Changes to a minibinder for a DUF86 domain-containing protein from Bacillaceae

Target sequence: MKGITEKQRIFLTQYAGLLQEIDDAAQYAGECYIQGDEDIADRLLASVSTGLIPYNPENMTLTSIFIEDKEAMDQLQHHYSAVLTATQLTEEFTSTKEKMQFLHETFIPALHQWHLTVQKYNPNGGNQYAPH

Starting binder sequence: DAEELFKKLKELIKAALKDKDISEEELVKMQREFLRLLLELFKYERKRRRRNKHKGGDDDEEKSEIYVEIALAFFLIFVRFIMKQFN

Predicted structure:
């Protein structure tokens, strides 16, 4: 694993936190589906997924970190494909069952795998990125 | 409460749009905070809707729905701004 710069490490710390916020939102959307609040869940999942569009396989900062790690880039691509599907959730799926299956069988697992890889590159989750 | 959450969201986007030299990592940090507050606003709106099933309409409840709509509009503007900064 190639060493990363301090600037890259600070970015990864913030990005890992962003992925955690997305996970929290995805879990809450799942709860909303279970409870029959489909319209809230749809809006939440599609909206937060739109916020992930900037972090795609062509993102210069992500590629500067991960481009030589093919497994990581494959995980990013897999995660990003799920993000794109989630931004069009109501156009891709018609039933609550299909949306919940996508959420729990595709979106969340891809997010978790990608999140773990991001954390592995910055295992010191401490605030080394804090402004000095 | 929904009004306080909305005020925090508004201050975040004002800060992001004002700083022309904002770093990429600071933008990501602000996006984290925005999402955290946005999720709390969704939770508040859901609780409001559940109360309405047992009671009549309430002016505070209509205000929170408006806050959600405006917060989503701000979020989309913020995401477009981030897209321009990164790509």
């Amino acid at each position: 694993m190639k060493g990363i710069t301090e600037k890259q490490r600070i970015f990864l710390t913030q990005y890992a936190g962003l992925l955690q916020e997305i996970d929290d939102a995805a879990q809450y959307a799942g709860e909303c589906y279970i409870q029959g609040d489909e319209d809230i869940a749809d809006r939440l999942l599609a909206s937060v997924s739109t916020g992930l569009i900037p972090y795609n396989p062509e993102n210069m900062t992500l590629t500067s970190i991960f481009i030589e790690d093919k497994e990581a880039m494959d995980q990013l691509q897999h995660h990003y494909s799920a993000v794109l599907t989630a931004t069009q959730l109501t156009e891709e799926f018609t039933s609550t069952k299909e949306k919940m299956q996508f959420l729990h069988e595709t979106f969340i697992p891809a997010l978790h795998q990608w999140h773990l890889t991001v954390q592995k590159y910055n295992p010191n989750g401490g605030n080394q990125y804090a402004p000095h | 409460d929904a009004e306080e959450l909305f005020k925090k969201l508004k201050e975040l986007i004002k800060a992001a749009l004002k700083d022309k030299d904002i770093s990429e990592e600071e933008l990501v940090k602000m996006q984290r905070e925005f999402l955290r507050l946005l999720l709390e606003l969704f939770k508040y709106e859901r609780k409001r809707r559940r109360r309405n099933k047992h009671k009549g309409g309430d002016d505070d409840e209509e205000k929170s729905e408006i806050y959600v709509e405006i917060a989503l509009a701000f979020f989309l503007i913020f995401v477009r701004f981030i897209m321009k900064q990164f790509n």

All structures and binding outcomes described here were computed, not measured.

Mutant 1 carried R32H in the binder's second helix, where Arg32 had hydrogen-bonded to target Gln14 and lain against Gly17 and Leu18. Predicted binding was essentially unchanged, so the starting sequence remained the working design. Histidine gave up target Gln14 but reached Glu21 and hydrogen-bonded to the Gly17 backbone, perhaps an even trade.

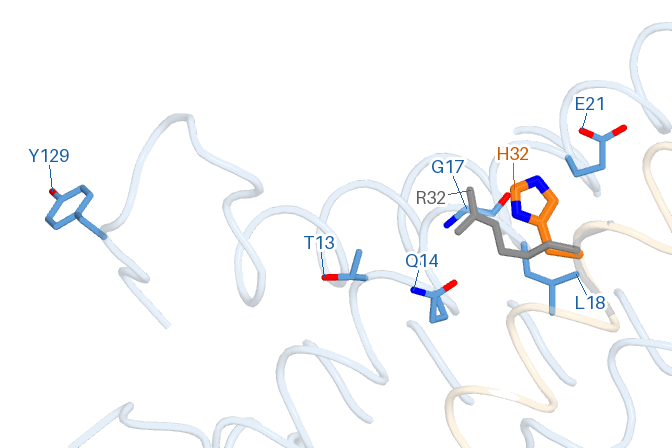
R32H beside target Gln14, Gly17, Leu18 and Glu21, with the old side chain gray, the new one orange and target residues blue. Each close-up shows one of several predicted models, with close polar atoms joined by dashes; the discussion ignores those that don't recur across predictions.

Mutant 2 combined R32T, at the same arginine, with M83F in the third helix, where Met83 had touched target Ile53 and Pro54. Predicted affinity stayed level, and neither change was kept. Threonine met target Leu18 and Glu21 without a hydrogen bond, while phenylalanine retained both of methionine's partners, suggesting that either hydrophobic side chain could cover that patch.

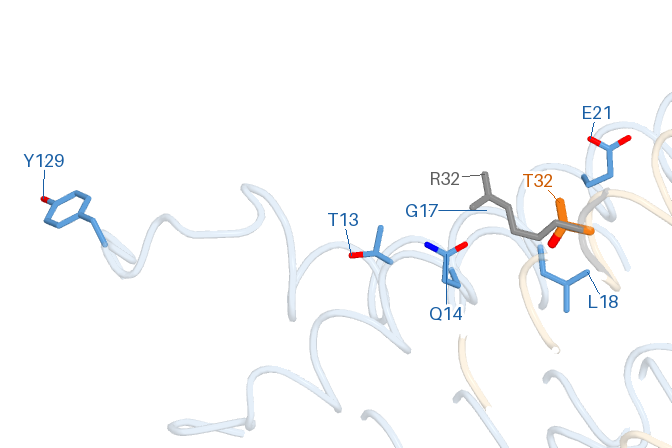
R32T with target Gln14, Gly17, Leu18 and Glu21.

Mutant 3 introduced R46F further along the second helix. Arg46 had formed salt bridges with target Glu31 and Asp37, hydrogen-bonded to Tyr28, and touched Cys32, Gln35 and Ile40. The mutant was predicted to bind about as tightly and was set aside. Phenylalanine rested against target Cys32, Gln35 and Asp37 with none of the polar bonds, so the charge seemed dispensable.

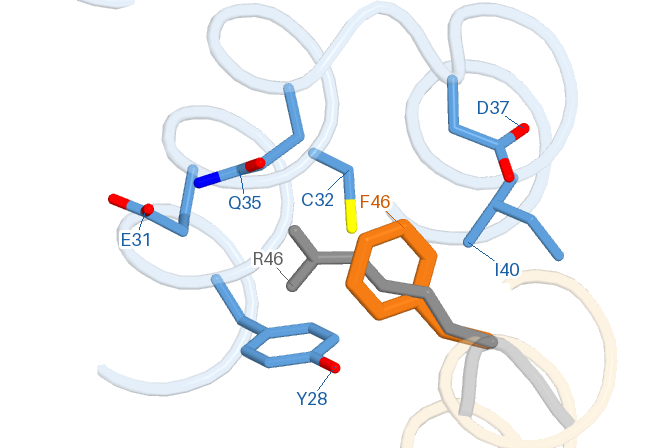
R46F among target Tyr28, Glu31, Cys32, Gln35, Asp37 and Ile40.

Mutant 4 paired R50E with L72A. Binder Arg50 had made a salt bridge with target Asp37, while Leu72, in the third helix, had only grazed target Arg43 and Ser47. No real shift in affinity was predicted, and the working design stood. Glutamate found no lasting partner, and alanine just brushed target Ser47. Both positions probably lay at the margin of the interface.

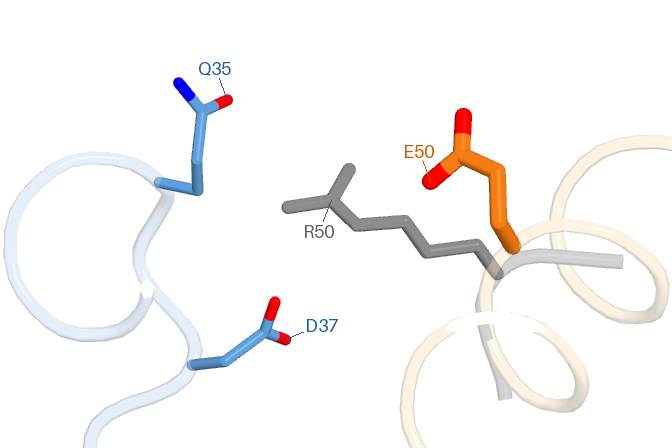
R50E near target Gln35 and Asp37.

Mutant 5 made the change V79S in the third helix, where Val79 had sat against target Gly51 and Pro54. Predicted binding held steady, and the change was not adopted. Serine made only glancing contact with target Thr50, Gly51 and Pro54. Binder Phe75 picked up target Ser47, which may have offset the looser fit.

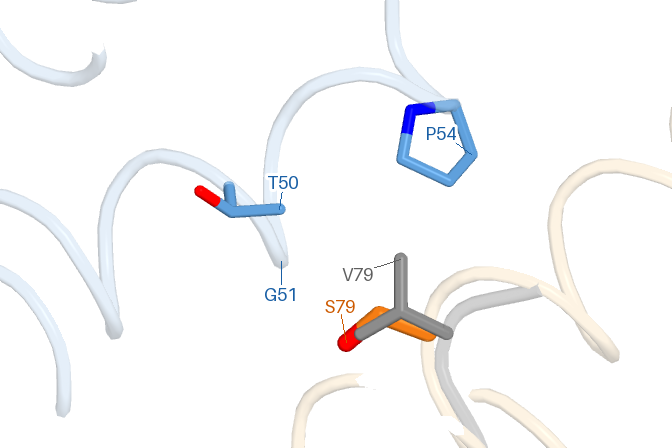
V79S facing target Thr50, Gly51 and Pro54.

Mutant 6 tested R46N, replacing the arginine that had linked target Tyr28, Glu31 and Asp37. This was expected to leave affinity much as it was, so arginine stayed. Asparagine hydrogen-bonded to target Tyr28 and Asp37. With an aromatic ring and a small amide both tolerated, this position appeared to demand little.

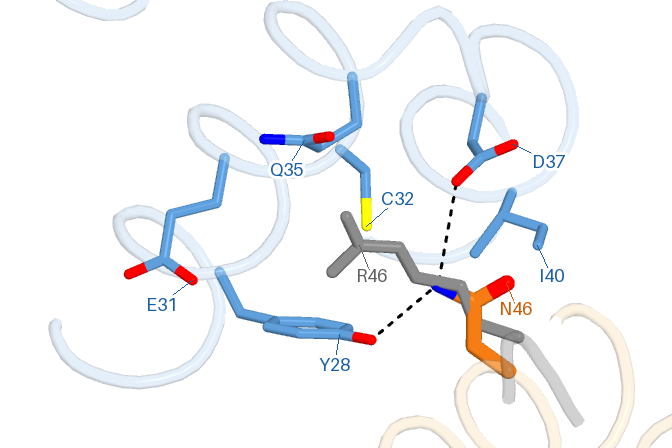
R46N with target Tyr28, Glu31, Gln35 and Asp37.

Mutant 7 carried V28S in the second helix. Val28 had nestled among target Phe11, Gln14, Leu18 and Tyr55. Predicted binding was far weaker, and valine was retained. Serine lost target Leu18 and only skimmed the others, and the salt bridge from binder Glu25 to target Lys7 disappeared. A small polar group probably left this largely hydrophobic pocket underfilled and loosened the neighboring contacts.

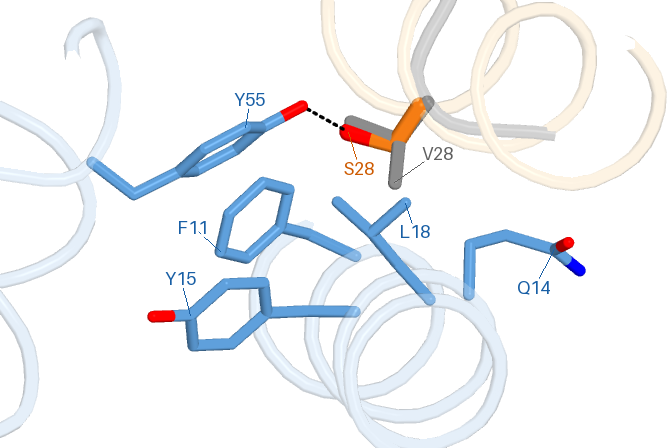
V28S amid target Phe11, Gln14, Tyr15, Leu18 and Tyr55.

Mutant 8 joined E24M to N87Y. Binder Glu24, in the second helix, had hydrogen-bonded to target Thr61, whereas the terminal Asn87 had no regular partner. The pair was expected to reduce affinity and was dropped. Methionine lightly touched target Phe11 and Thr61, and tyrosine stayed unengaged. Binder Glu25 again lost target Lys7, although binder Arg32 gained a salt bridge with target Glu21. The lost polar bonds were a plausible cause, but neither change was tested alone.

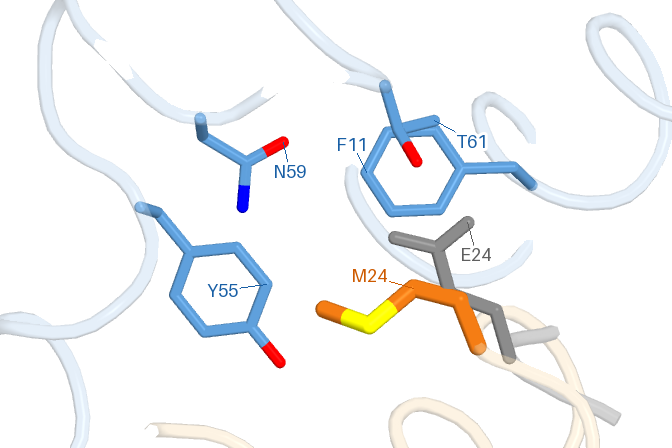
E24M near target Phe11, Tyr55, Asn59 and Thr61.

Mutant 9 brought together L35I and L39T in the middle of the second helix. Leu35 had contacted target Leu18, Ile22 and Val48, and Leu39 had spanned target Asp24, Ala25, Tyr28 and Leu44. Predicted binding was stronger, and this became the working design. Isoleucine kept target Ile22 and Val48, threonine kept only Leu44, and binder Phe75 gained target Ser47. The contacts did not explain the improvement. More compact, beta-branched side chains may have let the helix seat better, though neither change could be credited separately.

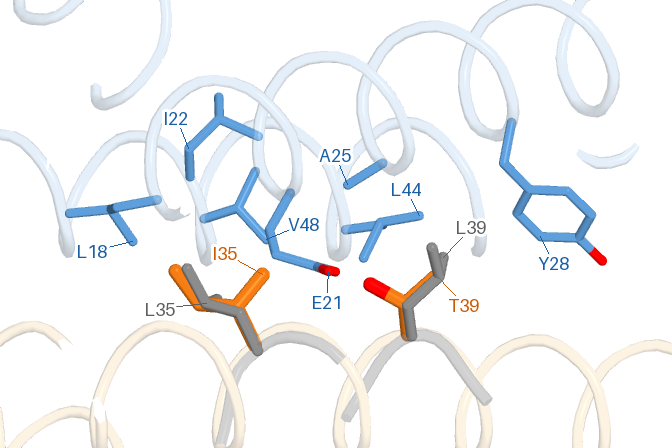
L35I and L39T against target Leu18, Ile22, Ala25, Tyr28, Leu44 and Val48.

Mutant 10 combined R36E and F42Y, both in the second helix. Arg36 had lain against target Glu21, and Phe42 against target Ile40, Arg43 and Leu44. The mutant was predicted to bind more weakly and was discarded. Glutamate put a negative charge beside target Glu21, while tyrosine left Ile40 and hydrogen-bonded to Ser47. Target Arg43 also switched its salt bridge from binder Glu69 to binder Glu45. Charge repulsion, a poorly placed hydroxyl or both could have been responsible.

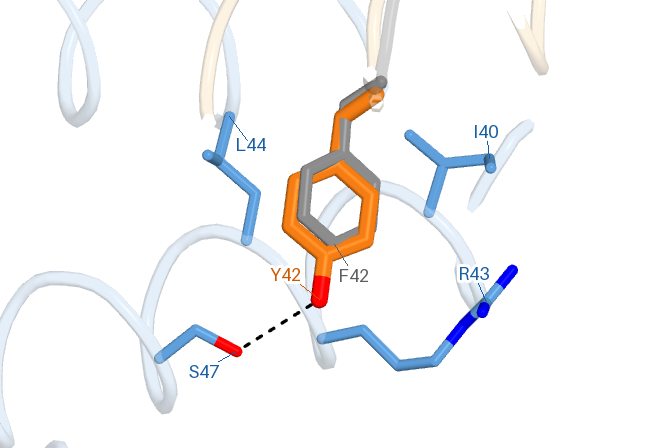
F42Y beside target Ile40, Arg43, Leu44 and Ser47.

Mutant 11 contained E25D and L38D in the same helix. Glu25 had formed the salt bridge with target Lys7 and touched Ile10 and Phe11, while Leu38 had only skirted target Ser47. Predicted affinity fell sharply, so both changes were rejected. The shorter Asp25 kept only target Ile10, Asp38 hydrogen-bonded to target Ser47, and binder Gln31 lost its hydrogen bonds to target Tyr55 and the Gly51 backbone. Insufficient reach at 25 and the cost of partly burying a charge at 38 may both have contributed.

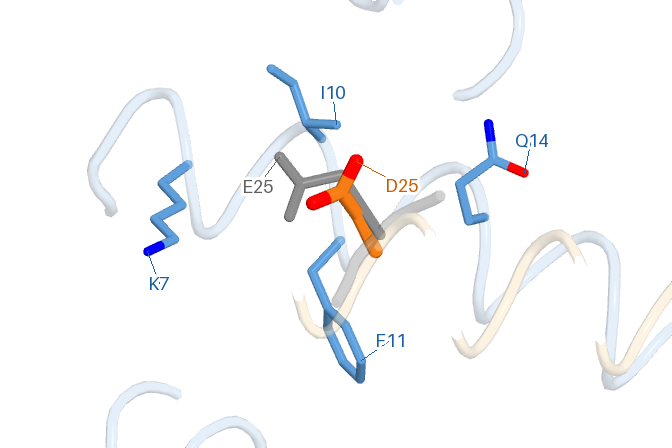
E25D with target Lys7, Ile10, Phe11 and Gln14.

Mutant 12 changed that lightly engaged leucine alone, as L38Q. Weaker binding was predicted, and leucine stayed. Glutamine hydrogen-bonded to target Ser47, as aspartate had, but binder Thr39 lost target Leu44. Leucine may have supported the local hydrophobic packing in a way that a polar side chain could not, even with a new hydrogen bond.

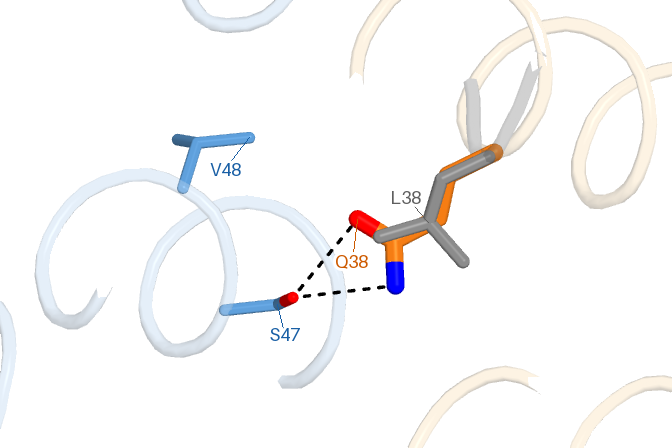
L38Q next to target Ser47 and Val48.

Mutant 13 paired E24S with E69M. In the working design, Glu24 had touched target Phe11 and hydrogen-bonded to Thr61, and Glu69, in the third helix, had made a salt bridge with target Arg43. These changes were expected to reduce affinity and were not carried forward. Neither new residue held a consistent contact. Binder Glu45 took over target Arg43, apparently without making up for the losses, and the cost could not be assigned to one change.

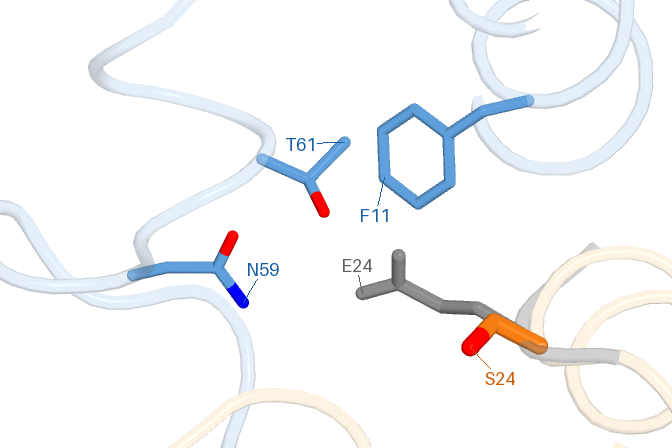
E24S near target Phe11, Asn59 and Thr61.

Mutant 14 introduced R32A, removing the arginine that had hydrogen-bonded to target Gln14 and lain along Gly17 and Leu18. It was predicted to bind more tightly and became the working design. Alanine touched only target Leu18, and binder Thr39 shifted from target Leu44 to Ala25. A methyl group may have covered Leu18 without the cost of confining a long, charged side chain. Histidine and threonine had brought no gain, but they were larger than alanine and were tested before the changes at 35 and 39.

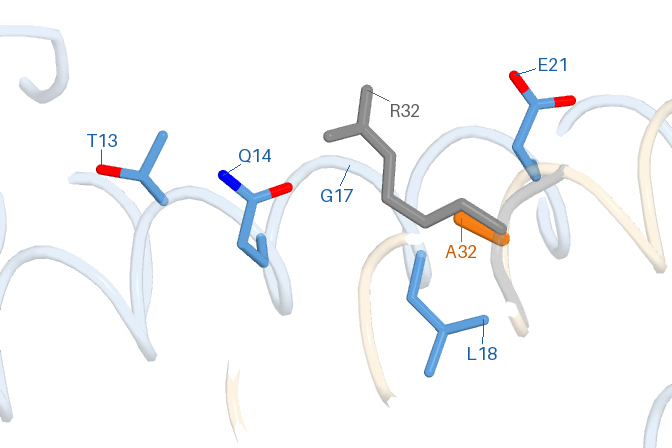
R32A facing target Gln14, Gly17, Leu18 and Glu21.

Mutant 15 carried R50H, at the arginine paired with target Asp37. Predicted binding was about the same, and the working design was left alone. Histidine replaced the salt bridge with a hydrogen bond to the same aspartate. Together with the earlier glutamate variant, this suggested that the charge at 50 mattered little.

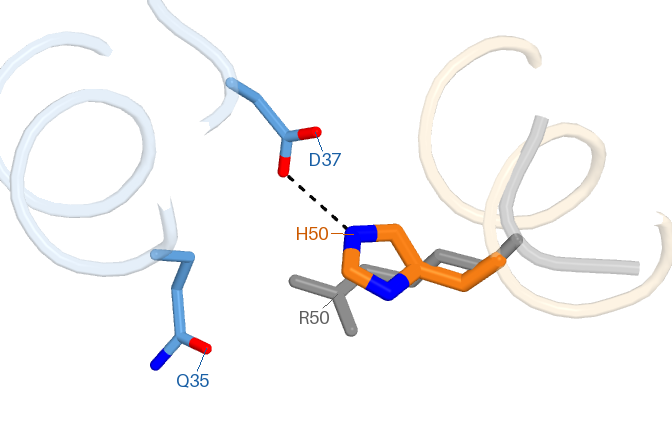
R50H beside target Gln35 and Asp37.

Mutant 16 tested K29Y in the second helix, where Lys29 had leaned on target Gln14. The change made no appreciable difference to predicted affinity and was not kept. Tyrosine met the same glutamine and nothing more, so its ring probably had little extra surface to cover.

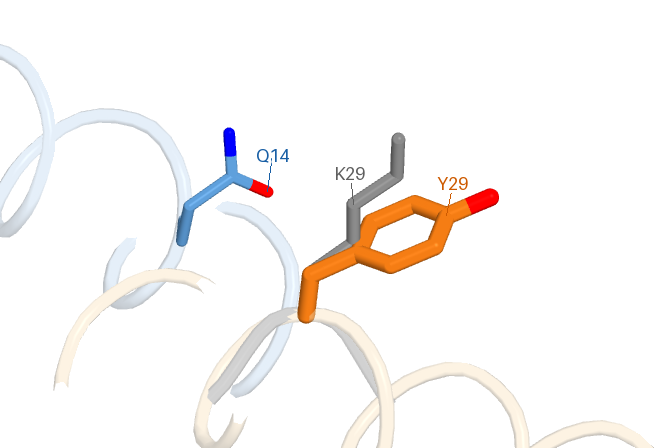
K29Y with target Gln14.

Mutant 17 made the single change E69F, at the glutamate paired with target Arg43. Predicted binding was weaker, and glutamate was retained. Phenylalanine, like methionine before it, found no stable contact with the target. Since this change came alone, it gave the clearest sign that the salt bridge was useful.

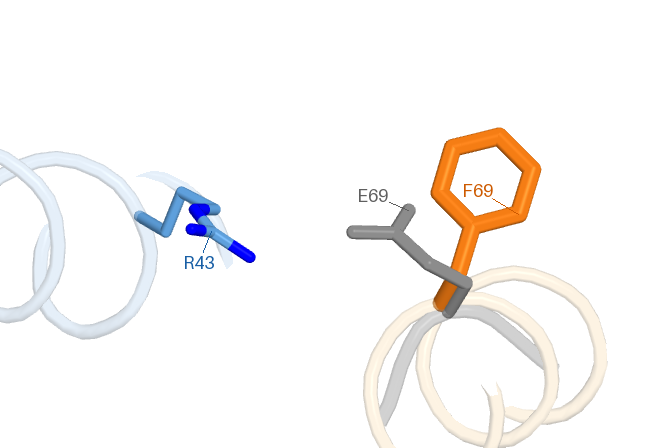
E69F near target Arg43.

The best design overall was mutant 14, which carried R32A, L35I and L39T. It was predicted to bind more tightly than the starting binder, and its interface was modelled with confidence.

Final binder sequence: DAEELFKKLKELIKAALKDKDISEEELVKMQAEFIRLLTELFKYERKRRRRNKHKGGDDDEEKSEIYVEIALAFFLIFVRFIMKQFN

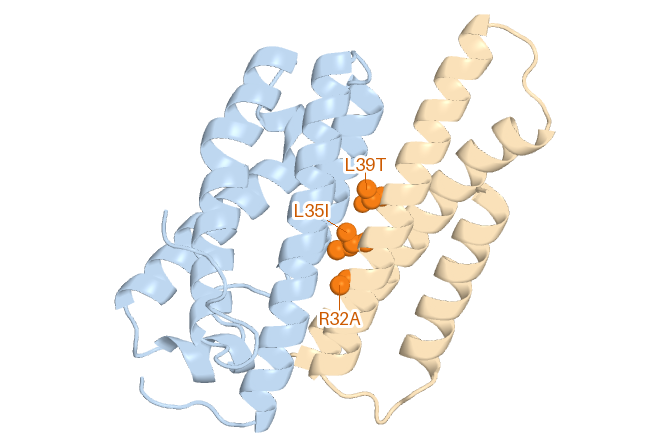
The final complex, with the target pale blue, the binder pale orange and side chains that differ from the start as orange spheres.

For this target, the predictions favored a hydrophobic side chain at binder position 28, where valine filled the pocket around target Phe11, Leu18 and Tyr55 and serine was very costly. Along the same helix they favored compact residues: alanine at 32, and isoleucine at 35 together with threonine at 39. They also favored glutamate at binder position 69, facing target Arg43. Glutamates at 24 and 25, reaching target Thr61 and Lys7, looked worth keeping, though they were only changed alongside other residues.

Binder Gln31 hydrogen-bonded to target Gly51 and Tyr55, and the third helix laid hydrophobic residues around target Pro54, but these contacts were less thoroughly probed. Binder positions 29, 46, 50, 72, 79 and 83 tolerated the replacements tried. The predictions argued against polar residues at binder position 38 and against combining an acid at 36, beside target Glu21, with tyrosine at 42. Every mutant that gained a hydrogen bond to target Ser47 was predicted to bind more weakly, so the models favored a close fit along the second helix over extra polar bonds.